Side-chain replacements in a minibinder against ribonuclease P protein component 1

The starting design is an 88-residue minibinder that rests a loop and its fourth helix against ribonuclease P protein component 1 from Nitrosopumilus maritimus.

Target sequence: MITADNITSHEFIGLNTEIVQSTNPQVIGLNGRIENETKSMFTINTENGMKSIAKSTSNWKFSIDSNDVIVEGSRIAKRPFDRIGGKA

Starting design: SNVSDADVEVLVGIFNALSASEGSNKELLKIAKGIAKGASKDAQRRIENAVKTLENSVDIMTKADLMPHLKAALDDQGFDDETLAKLS

This is the structural model for those sequences.
Amino acid sequence: MITADNITSHEFIGLNTEIVQSTNPQVIGLNGRIENETKSMFTINTENGMKSIAKSTSNWKFSIDSNDVIVEGSRIAKRPFDRIGGKA
Amino acid sequence: SNVSDADVEVLVGIFNALSASEGSNKELLKIAKGIAKGASKDAQRRIENAVKTLENSVDIMTKADLMPHLKAALDDQGFDDETLAKLS
């Protein structure tokens, strides 16, 4: 089961996500498929094109295995290799 | 850190100029690229890469978002936390 506690170890590329809270209210509801991830940024394919958004400014909803999980972006501001259990 | 004091001064100058300047976020990023020309070649390239990451997303940013996003993009380019803490 994917939960808020274990989502940080999950691969995010290929998942749809939605911003559900943010320091910028204009991006709340922005959603799309994650096409790339760096330490600090998601690059998301949205209906208005590819957008690069800082992880830490927002709370992100992921739909995985029929569950919705909301993650604070500051908790996932690591390189995918370091987050998923790769060696830093 | 992996940057000289002179390169740090260029980065501080960018953030001071963005804070003081009026204009669209697109125009502000152009100012940042111009000031980056005063940095070492490596620092200039890393700053320009950070700016390029944000160029497709300026339409969904406020001015208040731009500076935190530029900091995040600089972090992805390998500028260390001590350097980034001086930018405000």

In the binder's loop, N56, S57 and D59 make polar contacts with target strand residues K51 and S52, while I60 lies against target V27, K51 and I53. Along helix 4, D65 meets target N24, H69 and A72 share target M41, and D75 and D76 reach the target loop at K39 and T38. Structures and outcomes are computed rather than measured, with each effect drawn from comparing predicted interfaces. All replacements are in the binder.

Trial 1 makes D76Q, where the aspartate rests against target T38. Once it is made, the binder is predicted to grip more loosely than the starting design, which is retained. No reliable pose emerges, but the result suggests that aspartate's charge or short reach suits the loop around target K39.

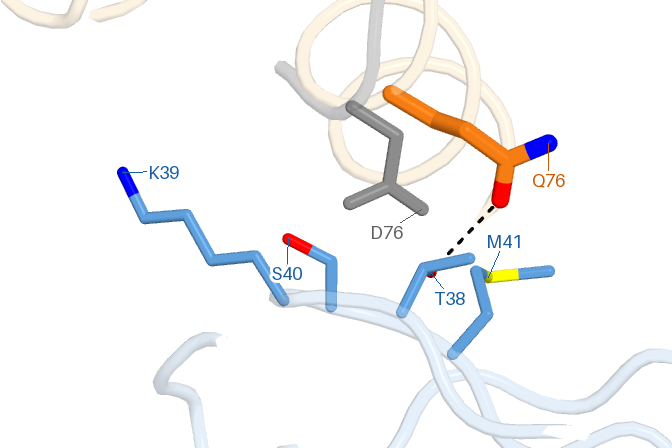
D76Q beside target T38, K39, S40 and M41, with the old side chain gray, the new one orange and target residues blue. Only one of the repeated predictions is pictured each time, with dashes for its possible hydrogen bonds; the description keeps to bonds found in a majority of the models.

Trial 2 makes D59Q, replacing the loop's salt-bridge partner for target K51. Introducing it leaves predicted affinity about unchanged. Q59 only grazes target Q26 and K51, but new contacts from binder T62, H69 and D75 may offset the lost charge pair. Ties like this are not carried forward.

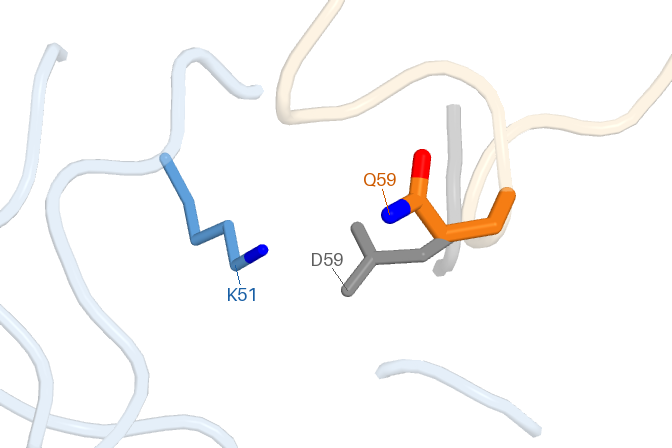
D59Q beside target K51.

Trial 3 combines N56W, S57E and D76W. The old residues hydrogen-bond to target K51, hydrogen-bond to target S52 and touch target T38, respectively. In the prediction, this mutant looks like a large step backward. Its placement is uncertain. Two bulky rings may crowd sites suited to small polar groups, though no single replacement can be blamed.

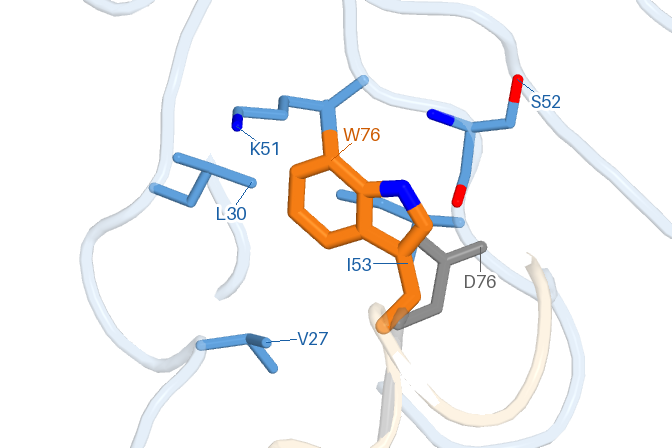
D76W with target V27, L30, K51, S52 and I53, the old binder overlaid on the new pose.

Trial 4 makes A72S, where the alanine leans on target M41. With it, the modelled complex seems about as tightly bound. S72 only brushes target S40, M41, A54 and S56, so the added hydroxyl apparently finds no firm partner.

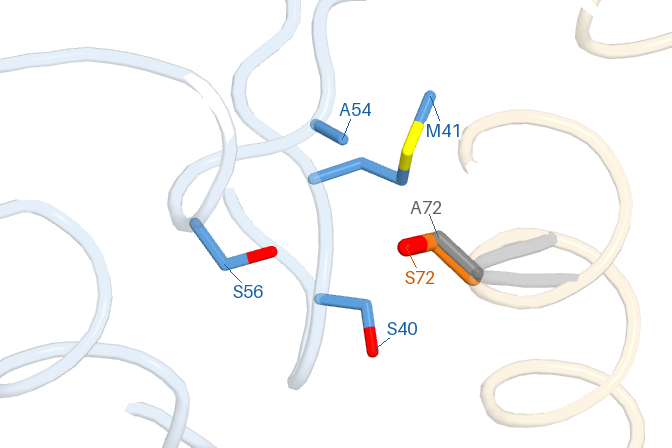
A72S beside target S40, M41, A54 and S56.

Trial 5 combines D59G, M61H and D75Q. D59 pairs with target K51, M61 skims target N24, Q26 and S52, and D75 lies against target K39. Predicted binding is probably worse than that of the best design so far. The new contacts are unresolved, but removing two acids near target lysines may cost attraction, and glycine may loosen the loop.

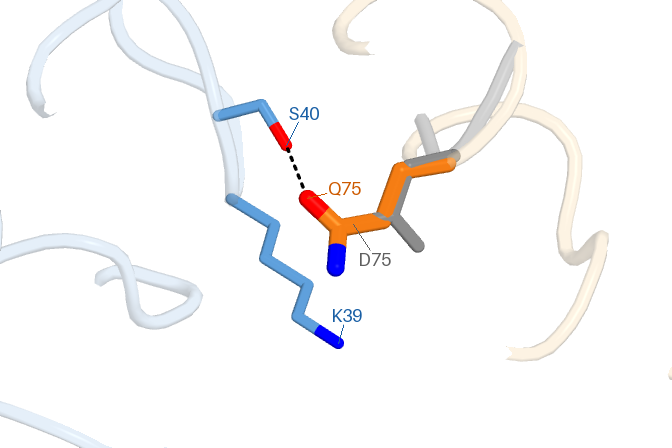
D75Q beside target K39 and S40.

Trial 6 combines D59E, H69L and D75Y. The two aspartates meet target K51 and K39, while H69 covers target M41, I53 and A54 and hydrogen-bonds to the A54 backbone. This set is expected to leave the interaction about as strong. Without a dependable pose, it is only a guess that glutamate preserves the charge pair and leucine the nonpolar contact.

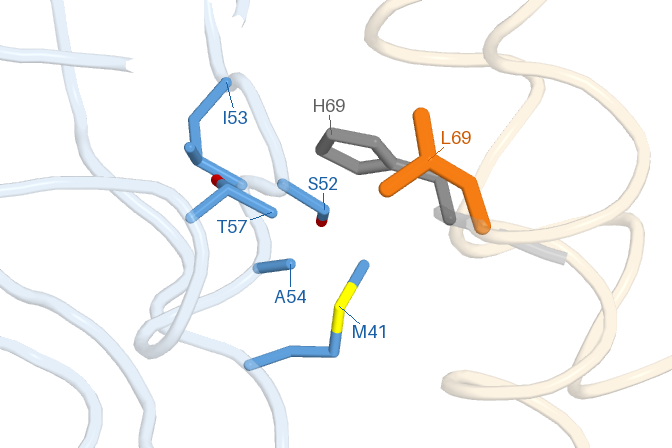
H69L beside target M41, S52, I53, A54 and T57.

Trial 7 combines D59Y, H69Y and D76M, changing the residues that meet target K51, the M41, I53 and A54 patch, and T38. Once these are made, the binder is predicted to hold far more loosely than the best design so far. No pose is trustworthy. Losing D76 plausibly contributes, as in trial 1, and the tyrosines may add crowding.

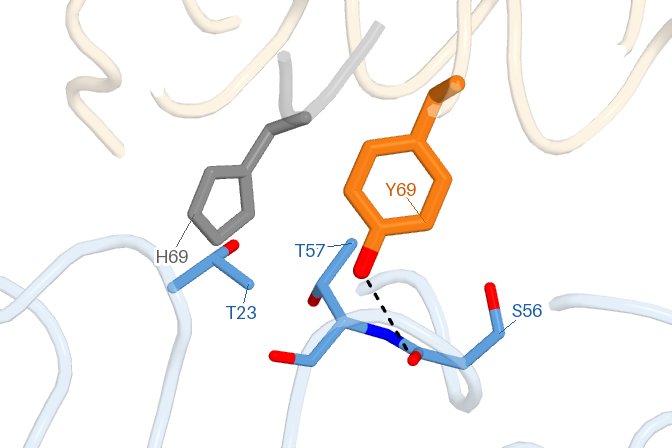
H69Y with target T23, S56 and T57, the old binder overlaid on the new pose.

Trial 8 combines T53M, H69Y and D76L. Binder T53, in helix 3, just reaches target S52, while H69 covers the nonpolar patch and D76 touches target T38. Introducing them sharply decreases predicted affinity. The pose is again uncertain. Both H69Y variants also lose D76, so the tyrosine's own effect cannot be separated.

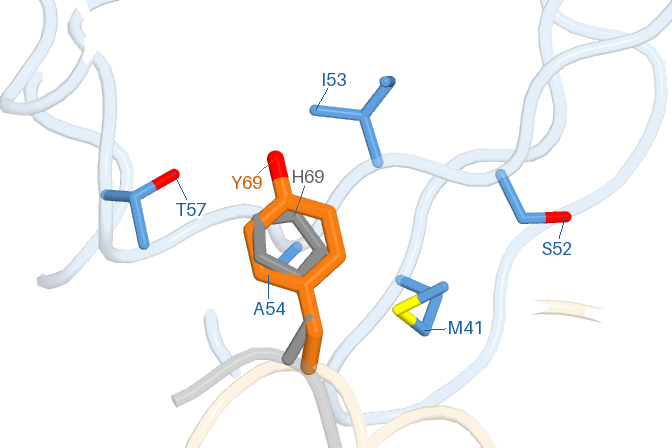
H69Y beside target M41, S52, I53, A54 and T57.

Trial 9 makes H69V alone, replacing the ring that covers target M41, I53 and A54. The mutant looks like a wash in the prediction. V69 keeps only target A54, and binder I60 loses target I53. Other binder residues may compensate: T53 settles against target M41, and A72 and D76 gain hydrogen bonds to target S40 and K39.

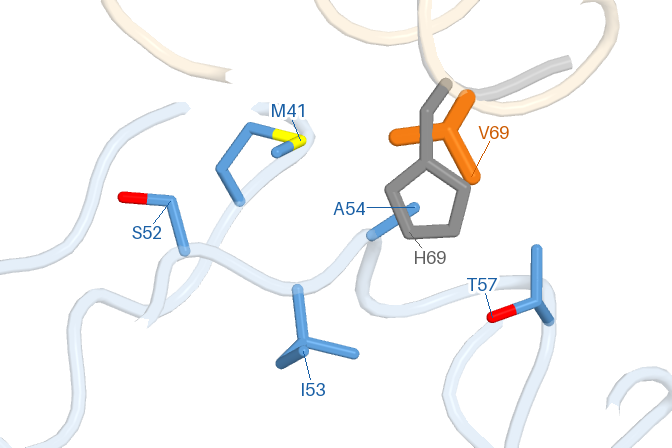
H69V beside target M41, S52, I53, A54 and T57.

Trial 10 makes R45K in helix 3, where the arginine has no lasting target contact. With it, the computed complex seems just as tightly bound. K45 also stays clear of the target, and although a few contacts appear elsewhere, a swap that keeps the charge here probably matters little.

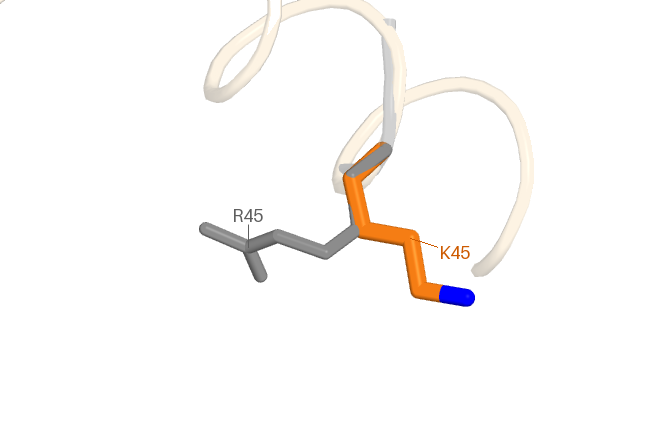
R45K, with no target residue near enough to draw.

Trial 11 makes M61I in the loop, where methionine skims target N24, Q26 and S52. Predicted binding is on par with that of the best design so far, still the starting design. I61 only grazes target N24, suggesting that neither nonpolar side chain is buried enough to contribute much.

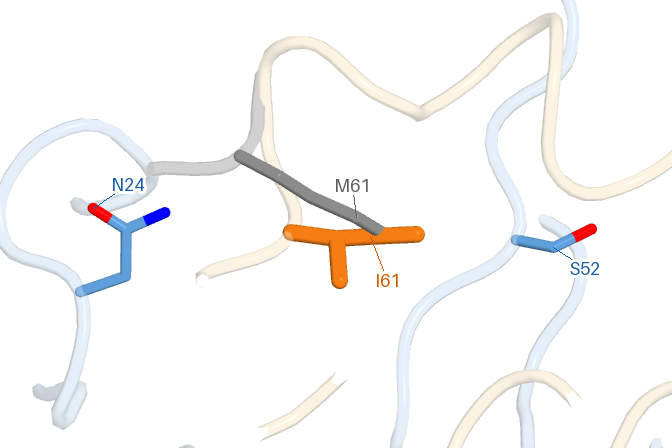
M61I beside target N24 and S52.

Trial 12 makes A72H, again replacing the alanine against target M41. This replacement is predicted to strengthen the interaction, and the variant becomes the best design so far. H72 lies against target S40 and A54. Its ring plausibly fills space that serine could hardly reach.

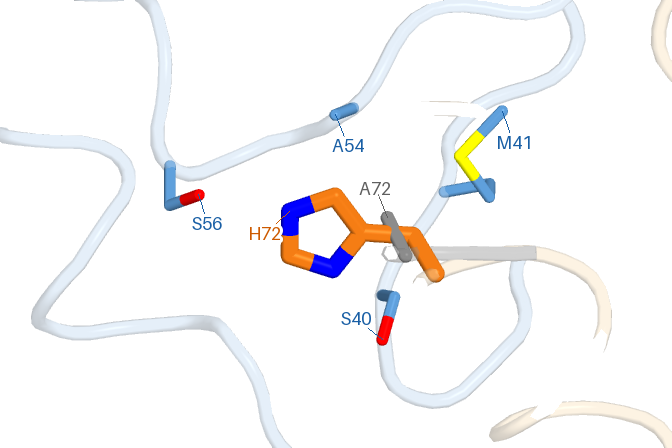
A72H beside target S40, M41, A54 and S56.

Trial 13 applies S57A, M67L and H72A to that design. S57 hydrogen-bonds to the target S52 backbone, M67 in helix 4 has no persistent contact, and H72 meets target S40 and A54. Once these are made, the modelled binder probably grips more loosely, so H72 stays. A57 loses the hydrogen bond, A72 keeps only target A54, and binder I60 leaves target K51 and I53. This lost packing may outweigh new contacts from binder N56.

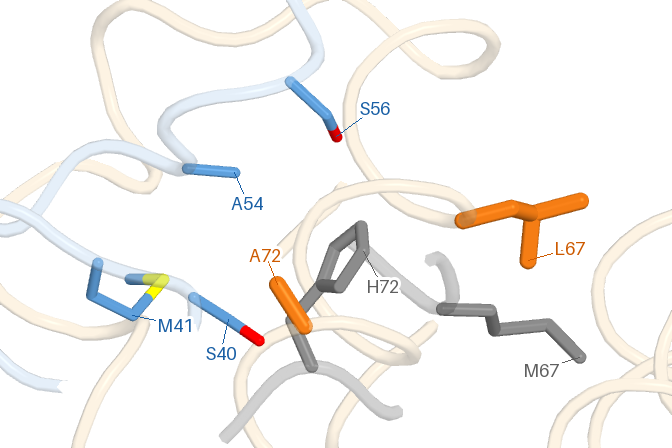
H72A and M67L with target S40, M41, A54 and S56.

Trial 14 combines E22D, S57A and P68I. S57 bonds to the target S52 backbone, while E22 in a loop and P68 in helix 4 make no regular target contact. Introducing them increases predicted affinity, and all three are carried forward. D22 remains apart, A57 skims target K51 to I53, and I68 grazes target T57. Binder N56 gains packing against target M50 and K51 and a bond to the S52 backbone, although binder I60 loses target I53 and D76 loses target T38. Removing proline may steady the helix, but no replacement is isolated, and similar N56 gains accompany S57A in trial 13 without a net benefit.

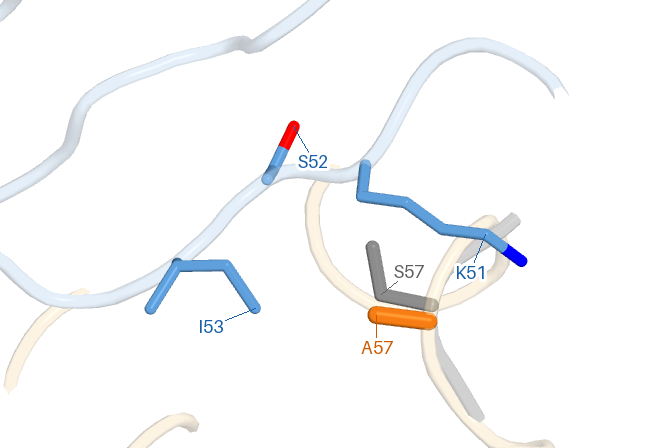
S57A beside target K51, S52 and I53.

Trial 15 combines S19E, A57S and H72A. S19 in helix 1 is off the interface, A57 skims the target strand, and H72 now touches target S40 and A54 and hydrogen-bonds to target S40 and S56. As modelled, the mutant looks like a wash. E19 stays clear, S57 regains its bond to target S52, and binder N56 loses its recent gains, suggesting that these neighbours compete for the same backbone. A72 keeps only its backbone bond to target S40.

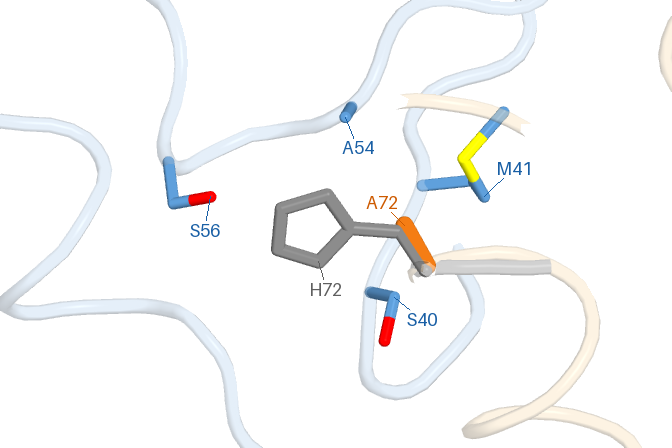
H72A beside target S40, M41, A54 and S56.

Trial 16 makes N16K in helix 1, where the asparagine has no stable target contact. With it, the predicted complex seems about as tightly bound. K16 likewise finds no partner, which may explain the tie, even though binder H69 and H72 lose packing against target M41 and S40, respectively.

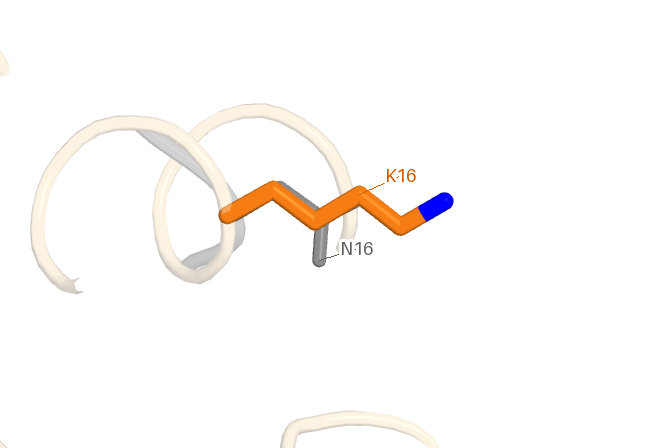
N16K, with no target residue near enough to draw.

Trial 17 combines N16K, I35K and H72A. Neither N16 nor I35, in helix 2, holds the target, whereas H72 engages target S40, A54 and S56. Predicted binding is better than that of the best design so far, and all three are kept. Neither lysine makes a lasting contact, A72 retains its backbone bond to target S40, and binder N56 gains a bond to the target M50 backbone. These contacts do not readily explain the gain. N16K alone is neutral, so I35K or the combination may act indirectly.

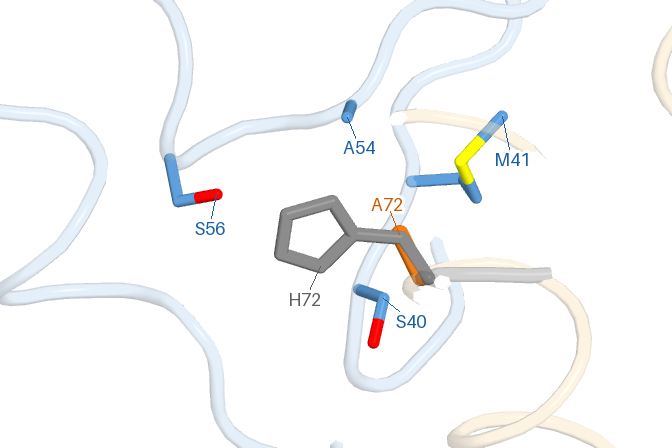
H72A beside target S40, M41, A54 and S56.

The overall best is the trial 17 design, predicted to bind far better than the start. It carries N16K, E22D, I35K, S57A and P68I, with position 72 back to alanine.

Final design: SNVSDADVEVLVGIFKALSASDGSNKELLKIAKGKAKGASKDAQRRIENAVKTLENAVDIMTKADLMIHLKAALDDQGFDDETLAKLS

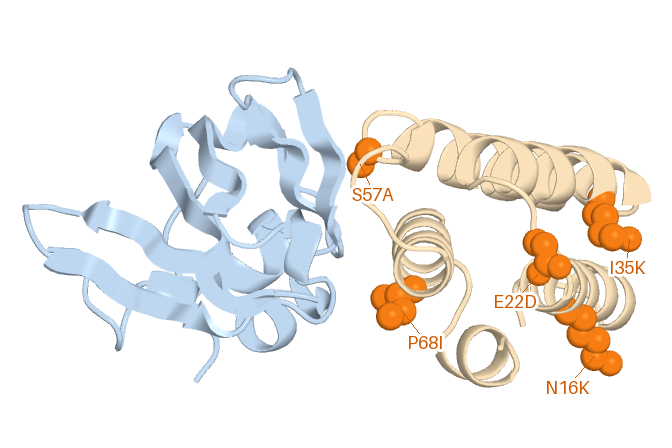
The final complex, with the target pale blue, the binder pale orange and side chains that differ from the start as orange spheres.

The predictions favor short polar side chains around a modest nonpolar contact. In the binder's loop, N56 hydrogen-bonds along target M50 to S52, D59 pairs with target K51, and nonpolar I60 covers target V27 and K51. In helix 4, D65 bonds to target N24, and H69 covers target M41, I53, A54 and T57. D75 forms a salt bridge with target K39, and D76 hydrogen-bonds across target T38 to S40. Binder position 59 tolerates glutamine, 69 tolerates valine, and 72, which bonds through its backbone, accepts alanine, serine or histidine.

None of the retained replacements makes a firm target contact, so the predictions appear to favor keeping the contact residues and adjusting their surroundings. They argue most consistently against replacing D76, since every variant without it is predicted to bind worse. They also disfavor, less certainly, removing the acids at 59 and 75 together, and the tested combinations that put tryptophan at 56 or tyrosine at 69.